The nanobody covered a patch of β-strands on a META domain-containing protein from an unclassified Algoriphagus. Hydrophobic side chains lay across this surface, with polar and charged ones among them and in the surrounding loops.

Target sequence: MAKNPDPKLRLTNIWKVLKVGNIENPKDYKSGEALAFEFDASAKTYFGNAGCNTIRGAIKENDGERLLLGPGMSTMMACPNMEAENEIKQALEAARSYQIQSNTLSLQDSVGNTLMTFQAID

Starting nanobody: QVQLVESGGGLVQVGGSLRLSCVVSGSISIVLAMGWYRQAPGKRREMVADIRYSGTTKYAGSVKGRFTISRDNAKKTSYLQMNNVKPEDTGVYYCRLRSAGVYWGQGTQVTVSS

A model of the two together, with the target as the first chain:
Amino acid sequence: MAKNPDPKLRLTNIWKVLKVGNIENPKDYKSGEALAFEFDASAKTYFGNAGCNTIRGAIKENDGERLLLGPGMSTMMACPNMEAENEIKQALEAARSYQIQSNTLSLQDSVGNTLMTFQAID
Amino acid sequence: QVQLVESGGGLVQVGGSLRLSCVVSGSISIVLAMGWYRQAPGKRREMVADIRYSGTTKYAGSVKGRFTISRDNAKKTSYLQMNNVKPEDTGVYYCRLRSAGVYWGQGTQVTVSS
Repeated sequence: MAKNPDPKLRLTNIWKVLKVGNIENPKDYKSGEALAFEFDASAKTYFGNAGCNTIRGAIKENDGERLLLGPGMSTMMACPNMEAENEIKQALEAARSYQIQSNTLSLQDSVGNTLMTFQAID
Repeated sequence: QVQLVESGGGLVQVGGSLRLSCVVSGSISIVLAMGWYRQAPGKRREMVADIRYSGTTKYAGSVKGRFTISRDNAKKTSYLQMNNVKPEDTGVYYCRLRSAGVYWGQGTQVTVSS
């Protein structure tokens, strides 16, 4: 029988942003591409596109349910609409847990409210 | 728009070395993971090596210890160093990029001869 996989390793993937706050399917300002983040549980890092700028940081805690992300370092471009990027930055800072169901990742705050949702890239 | 251009393929003798390069060009907002796949005639395309933005790597068992993947994030380039090559390493080598989507290069031929 297959053994249970290490749950913290399921976070390691490339995740396309489906929703952040009330913004659905946010896009990169210049290219119009969907936004994506790579979480790497073994390297304890994250790196992704917030719409205008890229953001990188550390995964400080991950036990398969609990999550704590370090402060994001971003590039410094200005765009006419920064709403999605601001929501993403706030969500990454507020995240305290996550769930993965099928190919969907959800980040939650300390009281269990969903902050962001993502779809796994194949 | 996004193009992946492989180079460095060619003829190499058994036991020899070869270095493949893949450059990402065009309008891409982010480069997350880069990798190499290969396909021999009549066989399925198979993963050879993958490298995340963080530098974390993964290898097929058949190449572990002989091949090394690396990347230069400033140049949006990945490299595959192929050492101690074997006849079974013959095939077309494809660069793969994962971003918000999945992209493939056109491939570069590697032929291992005795």

All structures and binding changes here came from computer modelling, and none was measured. Numbering runs sequentially along each chain, without an antibody scheme. Each design was built on and compared with the current lead, at first the starting nanobody.

## Design 1: L32F+S99R

The binder's Leu32, in CDR1, packed against target Ile14, Ala36, Glu38 and Phe47, while Ser99, in CDR3, only grazed the target. The predicted effect was strongly negative. Phe32 additionally reached target Phe37 and Gly48, and Arg99 formed a salt bridge with target Glu33, but binder Ser29 lost contacts. Either larger side chain may have crowded the interface.

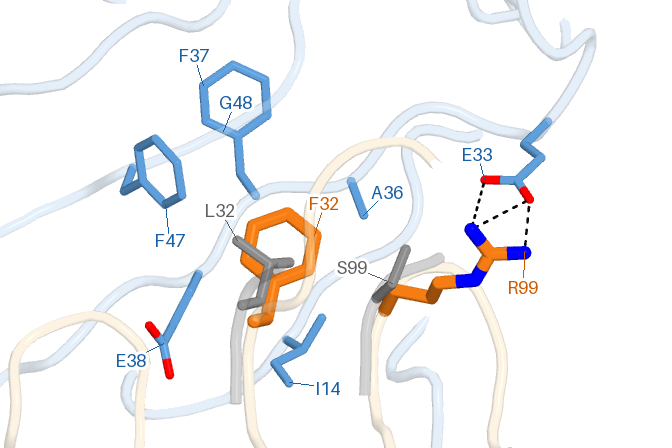
L32F+S99R near target Ile14, Glu33, Ala36 and Phe47, with old side chains gray, new ones orange and target residues blue. Only one of the repeated predictions is pictured each time, with dashes for its possible hydrogen bonds; the text goes by what most predictions agree on, which may be fewer bonds.

## Design 2: I30V

Binder Ile30, in CDR1, rested on target Phe47, Gly48, Asn49 and Thr54. Shortening it had a neutral predicted effect, and the lead stood. Val30 held only Phe47 and Asn49 of these, suggesting that they were the contacts that mattered most.

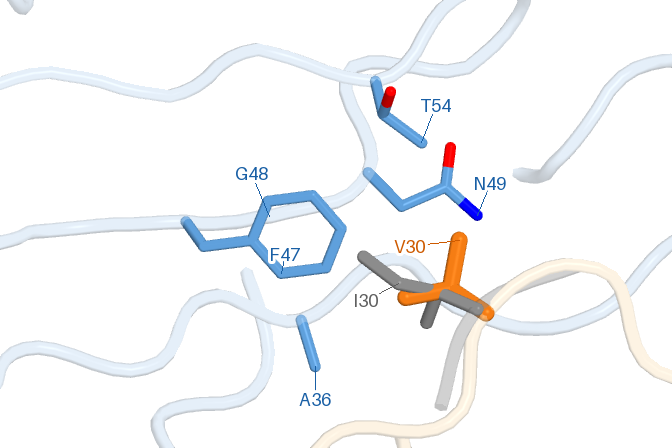
I30V with target Phe47, Gly48, Asn49 and Thr54.

## Design 3: G101A+V102I

In CDR3, the binder's Gly101 lay just within reach of target Ile121, and Val102 brushed target Ile121 and Asp122. The predicted effect was positive, making this design the current lead. Ile102 packed against both residues, while Ala101 stayed peripheral. The longer side chain probably buried more surface, though alanine may also have steadied the loop.

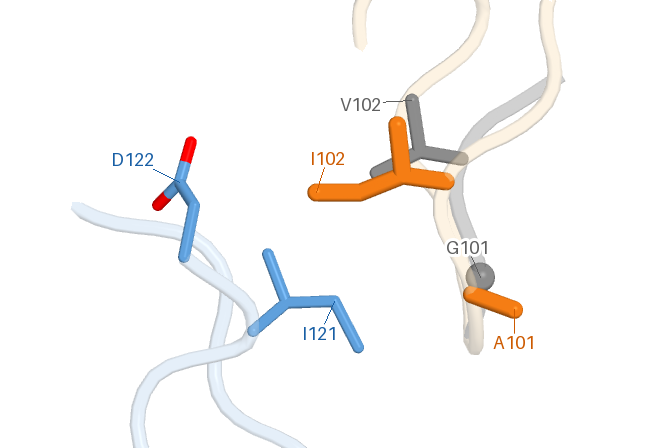
G101A+V102I beside target Ile121 and Asp122.

## Design 4: R98D+Y103K

Binder Arg98, in CDR3, packed on target Ile14 and formed a salt bridge with target Asp122; binder Tyr103 hydrogen-bonded to target Glu33. Replacing both had a large negative predicted effect. Asp98 touched target Ile14 and Ile121, but Lys103 found no lasting partner. Losing these polar links, and putting an acid near the target's Asp122, probably cost more than packing could repay.

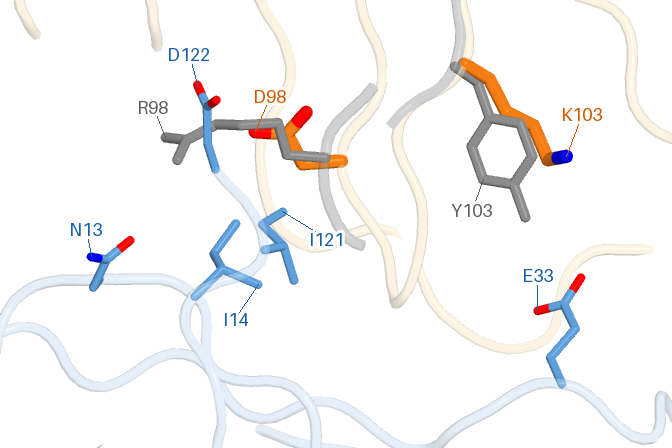
R98D+Y103K with target Ile14, Glu33, Ile121 and Asp122.

## Design 5: S27Y

The binder's Ser27, in CDR1, skimmed target Ser31 and Glu33. With tyrosine there the predicted effect was negligible, so serine stayed. The ring lay against target Lys30 and Ser31, but this polar loop probably offered little hydrophobic surface to bury.

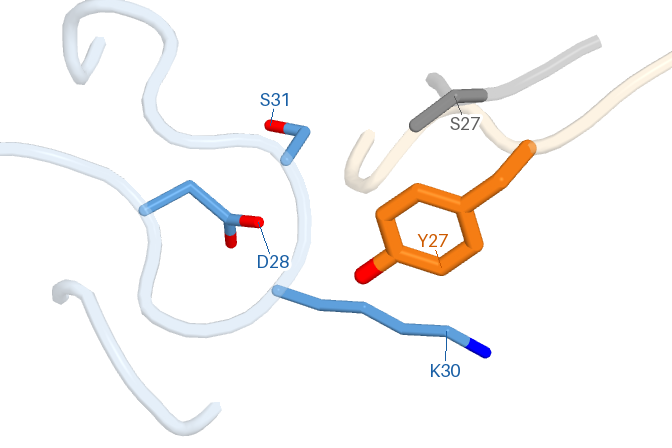
S27Y near target Asp28, Lys30 and Ser31.

## Design 6: Y53F

Binder Tyr53, in CDR2, packed on target Phe47 and Arg56, hydrogen-bonded to Arg56, and made a backbone hydrogen bond to target Glu38. Removing its hydroxyl was predicted to be neutral, leaving the lead unchanged. Phe53 kept everything except the bond to Arg56, which therefore seemed dispensable.

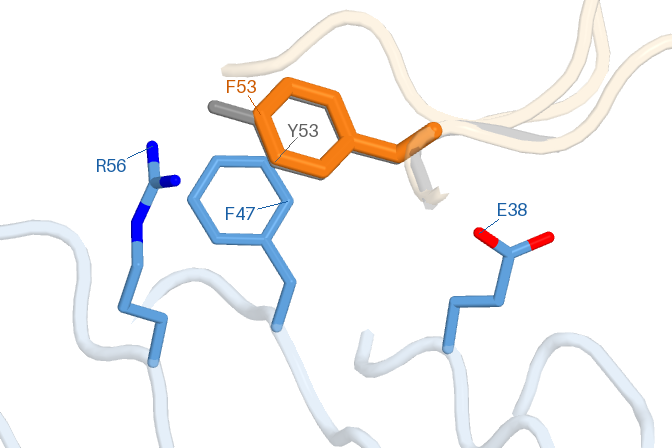
Y53F with target Glu38, Phe47 and Arg56.

## Design 7: S29N+Y53K

The binder's Ser29, in CDR1, touched target Asp28 and hydrogen-bonded to target Glu33 and Asn49, while Tyr53 engaged target Glu38, Phe47 and Arg56. Together the substitutions had a strongly negative predicted effect. Of those partners, Asn29 kept only Asp28, now with a hydrogen bond, and Lys53 only Phe47. The lost hydrogen bonds could explain the result, as could a positive charge placed near the target's Arg56.

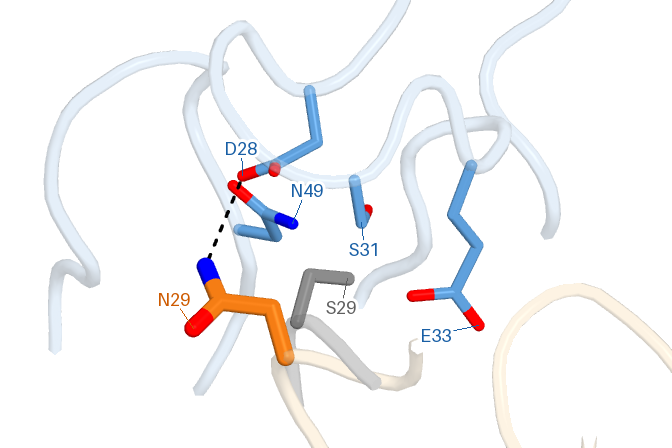
S29N among target Asp28, Ser31, Glu33 and Asn49.

## Design 8: L32K

Binder Leu32 sat against target Ile14, Ala36, Glu38 and Phe47. Lysine's predicted effect was sharply negative. It kept much of the packing and hydrogen-bonded to target Asn49 and the backbone of target Ala36. Those bonds probably could not pay for stripping water from a charged group in a largely hydrophobic site.

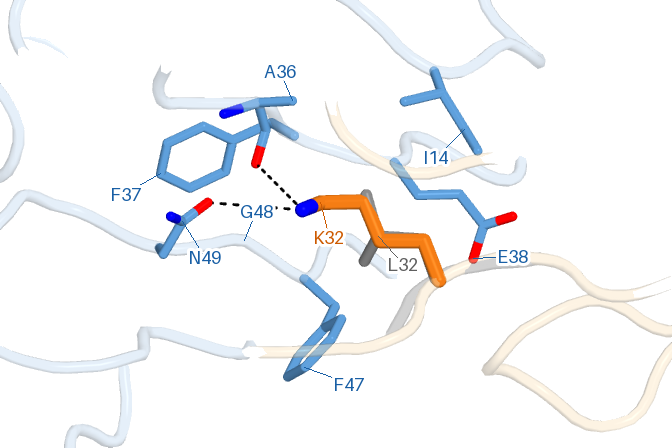
L32K with target Ile14, Ala36, Phe37, Phe47 and Asn49.

## Design 9: S99I

The binder's Ser99 made only glancing contact with target Ile14, Ala36 and Ile121. For isoleucine, the predicted effect was large and negative. Ile99 grazed the same residues, and binder Ser29 stopped packing on target Asp28. These small changes did not explain the result; a β-branched side chain may have suited the CDR3 conformation poorly.

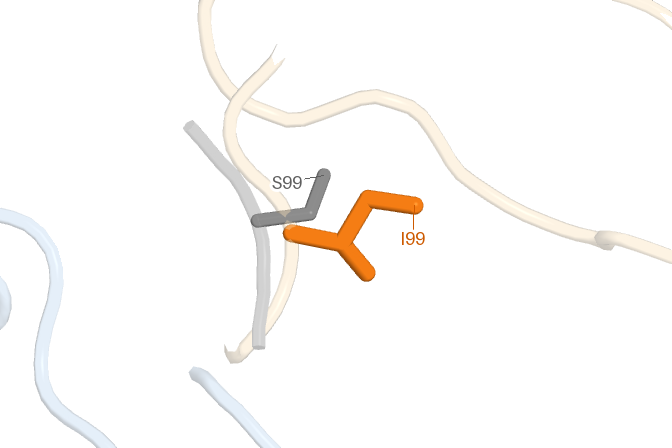
S99I, with no target residue close enough to be drawn.

## Design 10: S99V+A100G

Binder Ser99 lay at the fringe of the interface, and its neighbour Ala100 packed on target Ala34. The pair's predicted effect was strongly negative. Val99 and Gly100 both touched the target only lightly. Valine is β-branched like isoleucine, while glycine removed a packing methyl group and could loosen the loop, so either may have been responsible.

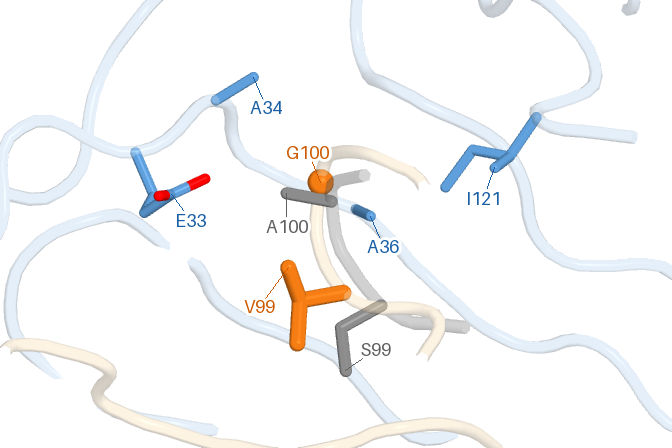
S99V+A100G near target Glu33, Ala34, Ala36 and Ile121.

## Design 11: A101I

The binder's Ala101 was in faint contact with target Ile121. Enlarging it gave an essentially neutral predicted effect, and alanine was retained. Ile101 made no persistent contact with the target, so the extra bulk probably faced solvent.

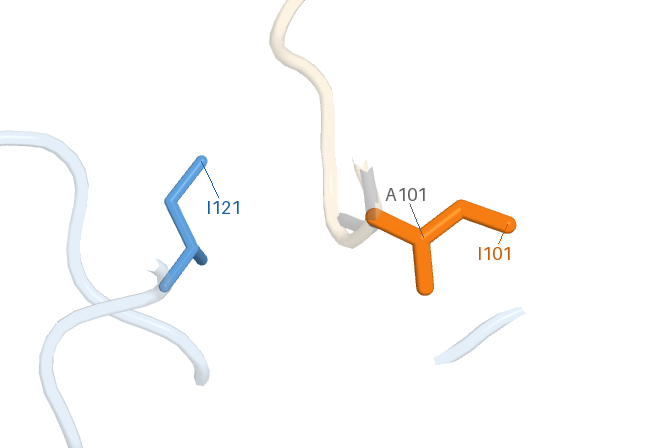
A101I near target Ile121.

## Design 12: S54A+S99N

Binder Ser54, in CDR2, hydrogen-bonded to target Asp40, and Ser99 grazed target Ile14, Ala36 and Ile121. This combination had a positive predicted effect and became the current lead.

Ala54 traded the hydrogen bond for packing on target Thr45, while Asn99 remained in light contact, now also with target Glu33. Elsewhere, binder Arg52 gained a hydrogen bond to target Ser42, and binder Arg98 one to target Asn13. The benefit may have come from the loops settling differently, and neither substitution could be credited alone.

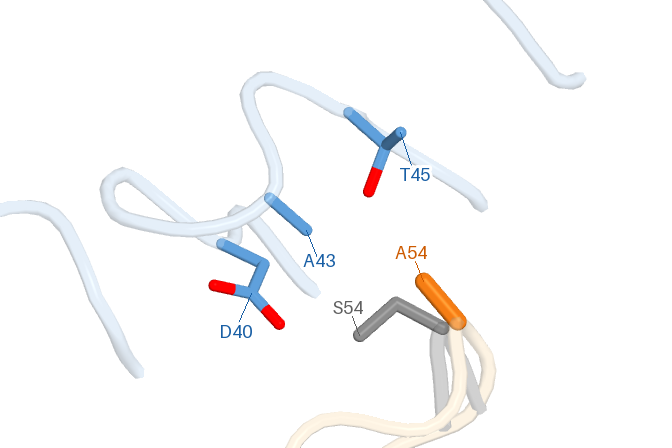
S54A with target Asp40, Ala43 and Thr45.

## Design 13: Y53N+T56D

In CDR2, the binder's Tyr53 engaged target Glu38, Phe47 and Arg56, and Thr56 hydrogen-bonded to target Asp40. The predicted effect was neutral, and neither substitution was kept. Asn53 preserved the hydrogen bonds and the contact with target Phe47, suggesting that a ring was not essential. Asp56 sat near the like-charged target Asp40, and binder Arg52 lost its salt bridge there. New hydrogen bonds from binder Ser29 and Asn99 may have compensated.

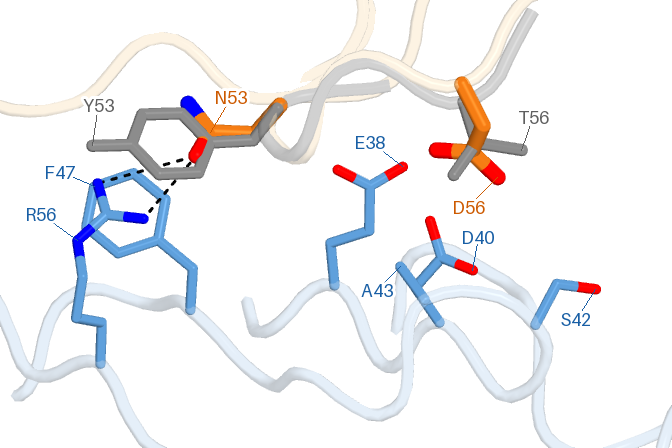
Y53N+T56D with target Glu38, Asp40, Phe47 and Arg56.

## Design 14: R98S+A100L

Binder Arg98 hydrogen-bonded to target Asn13, packed on target Ile14 and Ile121, and paired with target Asp122. Binder Ala100 lay against target Glu33 and Ala34. A strongly negative predicted effect followed. Ser98 merely brushed target Ile14; Leu100 spread over target Lys16, Ala34, Ala36 and Ile121; and binder Tyr103 lost its bond to target Glu33. Losing the arginine's reach was a likely cost, and leucine may also have displaced the loop.

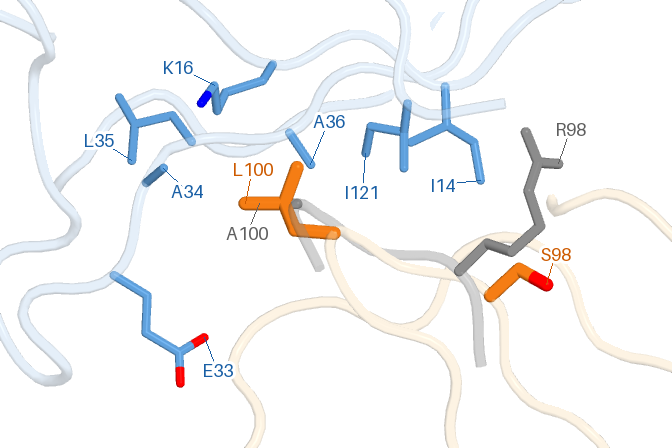
R98S+A100L with target Ile14, Lys16, Ala34, Ala36 and Ile121.

## Design 15: A54S+A100I

The binder's Ala54 rested on target Thr45, and Ala100 on target Glu33 and Ala34. Here the predicted effect was heavily negative. Ser54 regained its hydrogen bond to target Asp40, and Ile100 reached the same residues as leucine had. Since serine had served at position 54 in earlier leads, bulk at 100 was the likelier cause, although it was not tested alone.

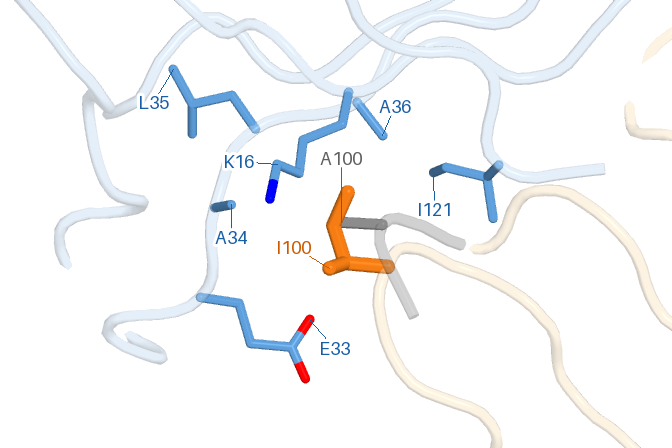
A100I with target Lys16, Ala34, Ala36 and Ile121.

## Design 16: Y53E+N99H

Binder Tyr53 contacted target Glu38, Phe47 and Arg56, while Asn99 lightly touched target Ile14, Glu33, Ala36 and Ile121. The predicted effect was negative. Glu53 formed a salt bridge with target Arg56, and His99 stayed peripheral, but binder Arg98 lost its bond to target Asn13. Histidine may have disturbed CDR3, or the new acid may have sat poorly near the target's Glu38.

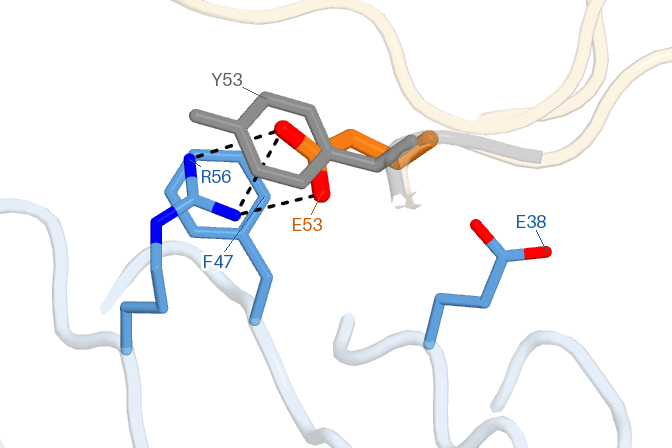
Y53E with target Glu38, Phe47 and Arg56.

## Design 17: R98H

The binder's Arg98 linked target Asn13, Ile14, Ile121 and Asp122. On its own, histidine had a negative predicted effect. It still packed on both isoleucines and hydrogen-bonded to the backbone of target Ile121, but the bonds to target Asn13 and Asp122 were gone. As with aspartate and serine, the loss of arginine's length and positive charge was a plausible cause.

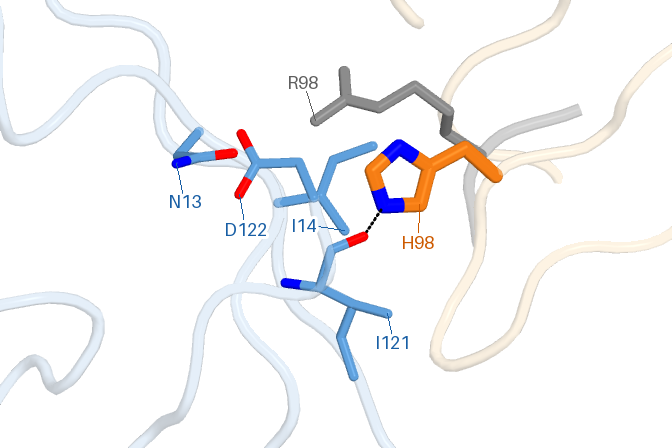
R98H with target Asn13, Ile14, Ile121 and Asp122.

## Design 18: R52L

Binder Arg52, in CDR2, packed on target Thr12, Glu38 and Asp40, with a salt bridge to Asp40 and a hydrogen bond to target Ser42. The predicted effect of leucine was positive, and this design became the current lead.

Leu52 kept only the packing on target Glu38 and Asp40. However, binder Leu32 now reached target Phe37, binder Ala33 met target Ile14, and binder Ala54 made a backbone hydrogen bond to target Glu38. The compact side chain probably let CDR1 and CDR2 seat more closely, outweighing a salt bridge that had come and gone between designs.

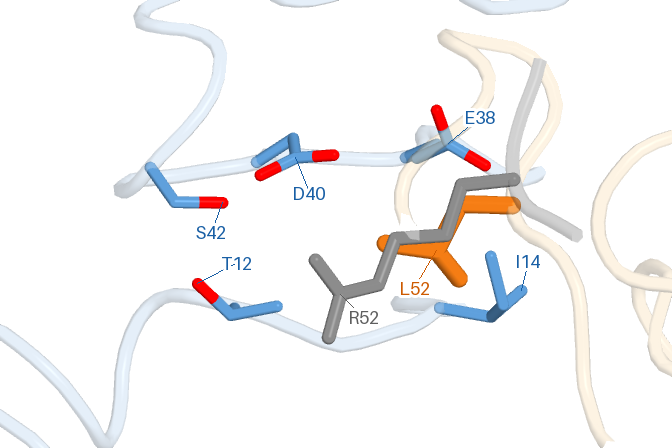
R52L with target Thr12, Ile14, Glu38, Asp40 and Ser42.

## The resulting nanobody

Design 18 was the best overall, carrying R52L+S54A+S99N+G101A+V102I. Relative to the start, the predicted effect on binding was strongly positive, and the interface was modelled with confidence.

Final nanobody: QVQLVESGGGLVQVGGSLRLSCVVSGSISIVLAMGWYRQAPGKRREMVADILYAGTTKYAGSVKGRFTISRDNAKKTSYLQMNNVKPEDTGVYYCRLRNAAIYWGQGTQVTVSS

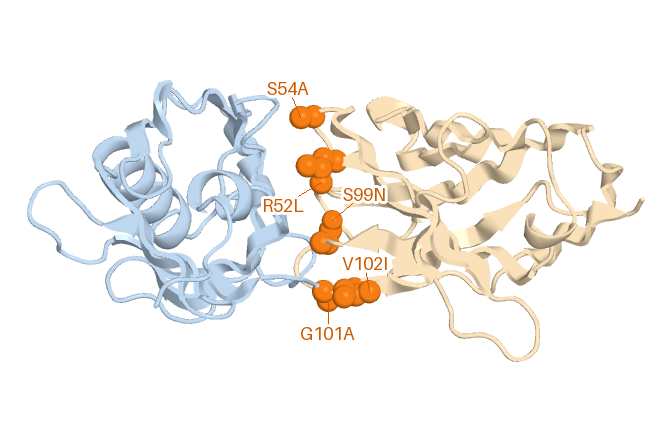
The whole final complex, with the target pale blue, the binder pale orange and side chains that differ from the start as orange spheres.

## What this target wants from a binder

The predictions favored aliphatic packing on the target's strands: leucine at binder position 32 against target Ile14, Ala36 and Phe47, and isoleucine or valine at 30 against target Phe47 and Asn49. In CDR2, they preferred leucine to arginine at 52, despite the acidic target residues nearby. Position 53 accepted tyrosine, phenylalanine or, in a paired change, asparagine, all of which kept the contact with target Phe47 and the backbone bond to target Glu38.

In CDR3, the predictions favored arginine at 98, spanning target Asn13, Ile14 and Ile121, a small polar residue at 99, and alanine at 100 against target Ala34. Ala54 and Ile102 each arrived in a favorable pair. Binder Ser29 and Tyr103 supplied hydrogen bonds to the target's Asp28 and Glu33 respectively, but were never varied alone. Added bulk at 27 or 101 gained nothing.

The predictions argued most clearly against lysine at 32, isoleucine at 99 and replacing Arg98. From paired changes they also cast doubt on phenylalanine at 32, lysine or glutamate at 53, valine, arginine or histidine at 99, and glycine or large side chains at 100. A new salt bridge or a wider footprint did not by itself signal better predicted binding.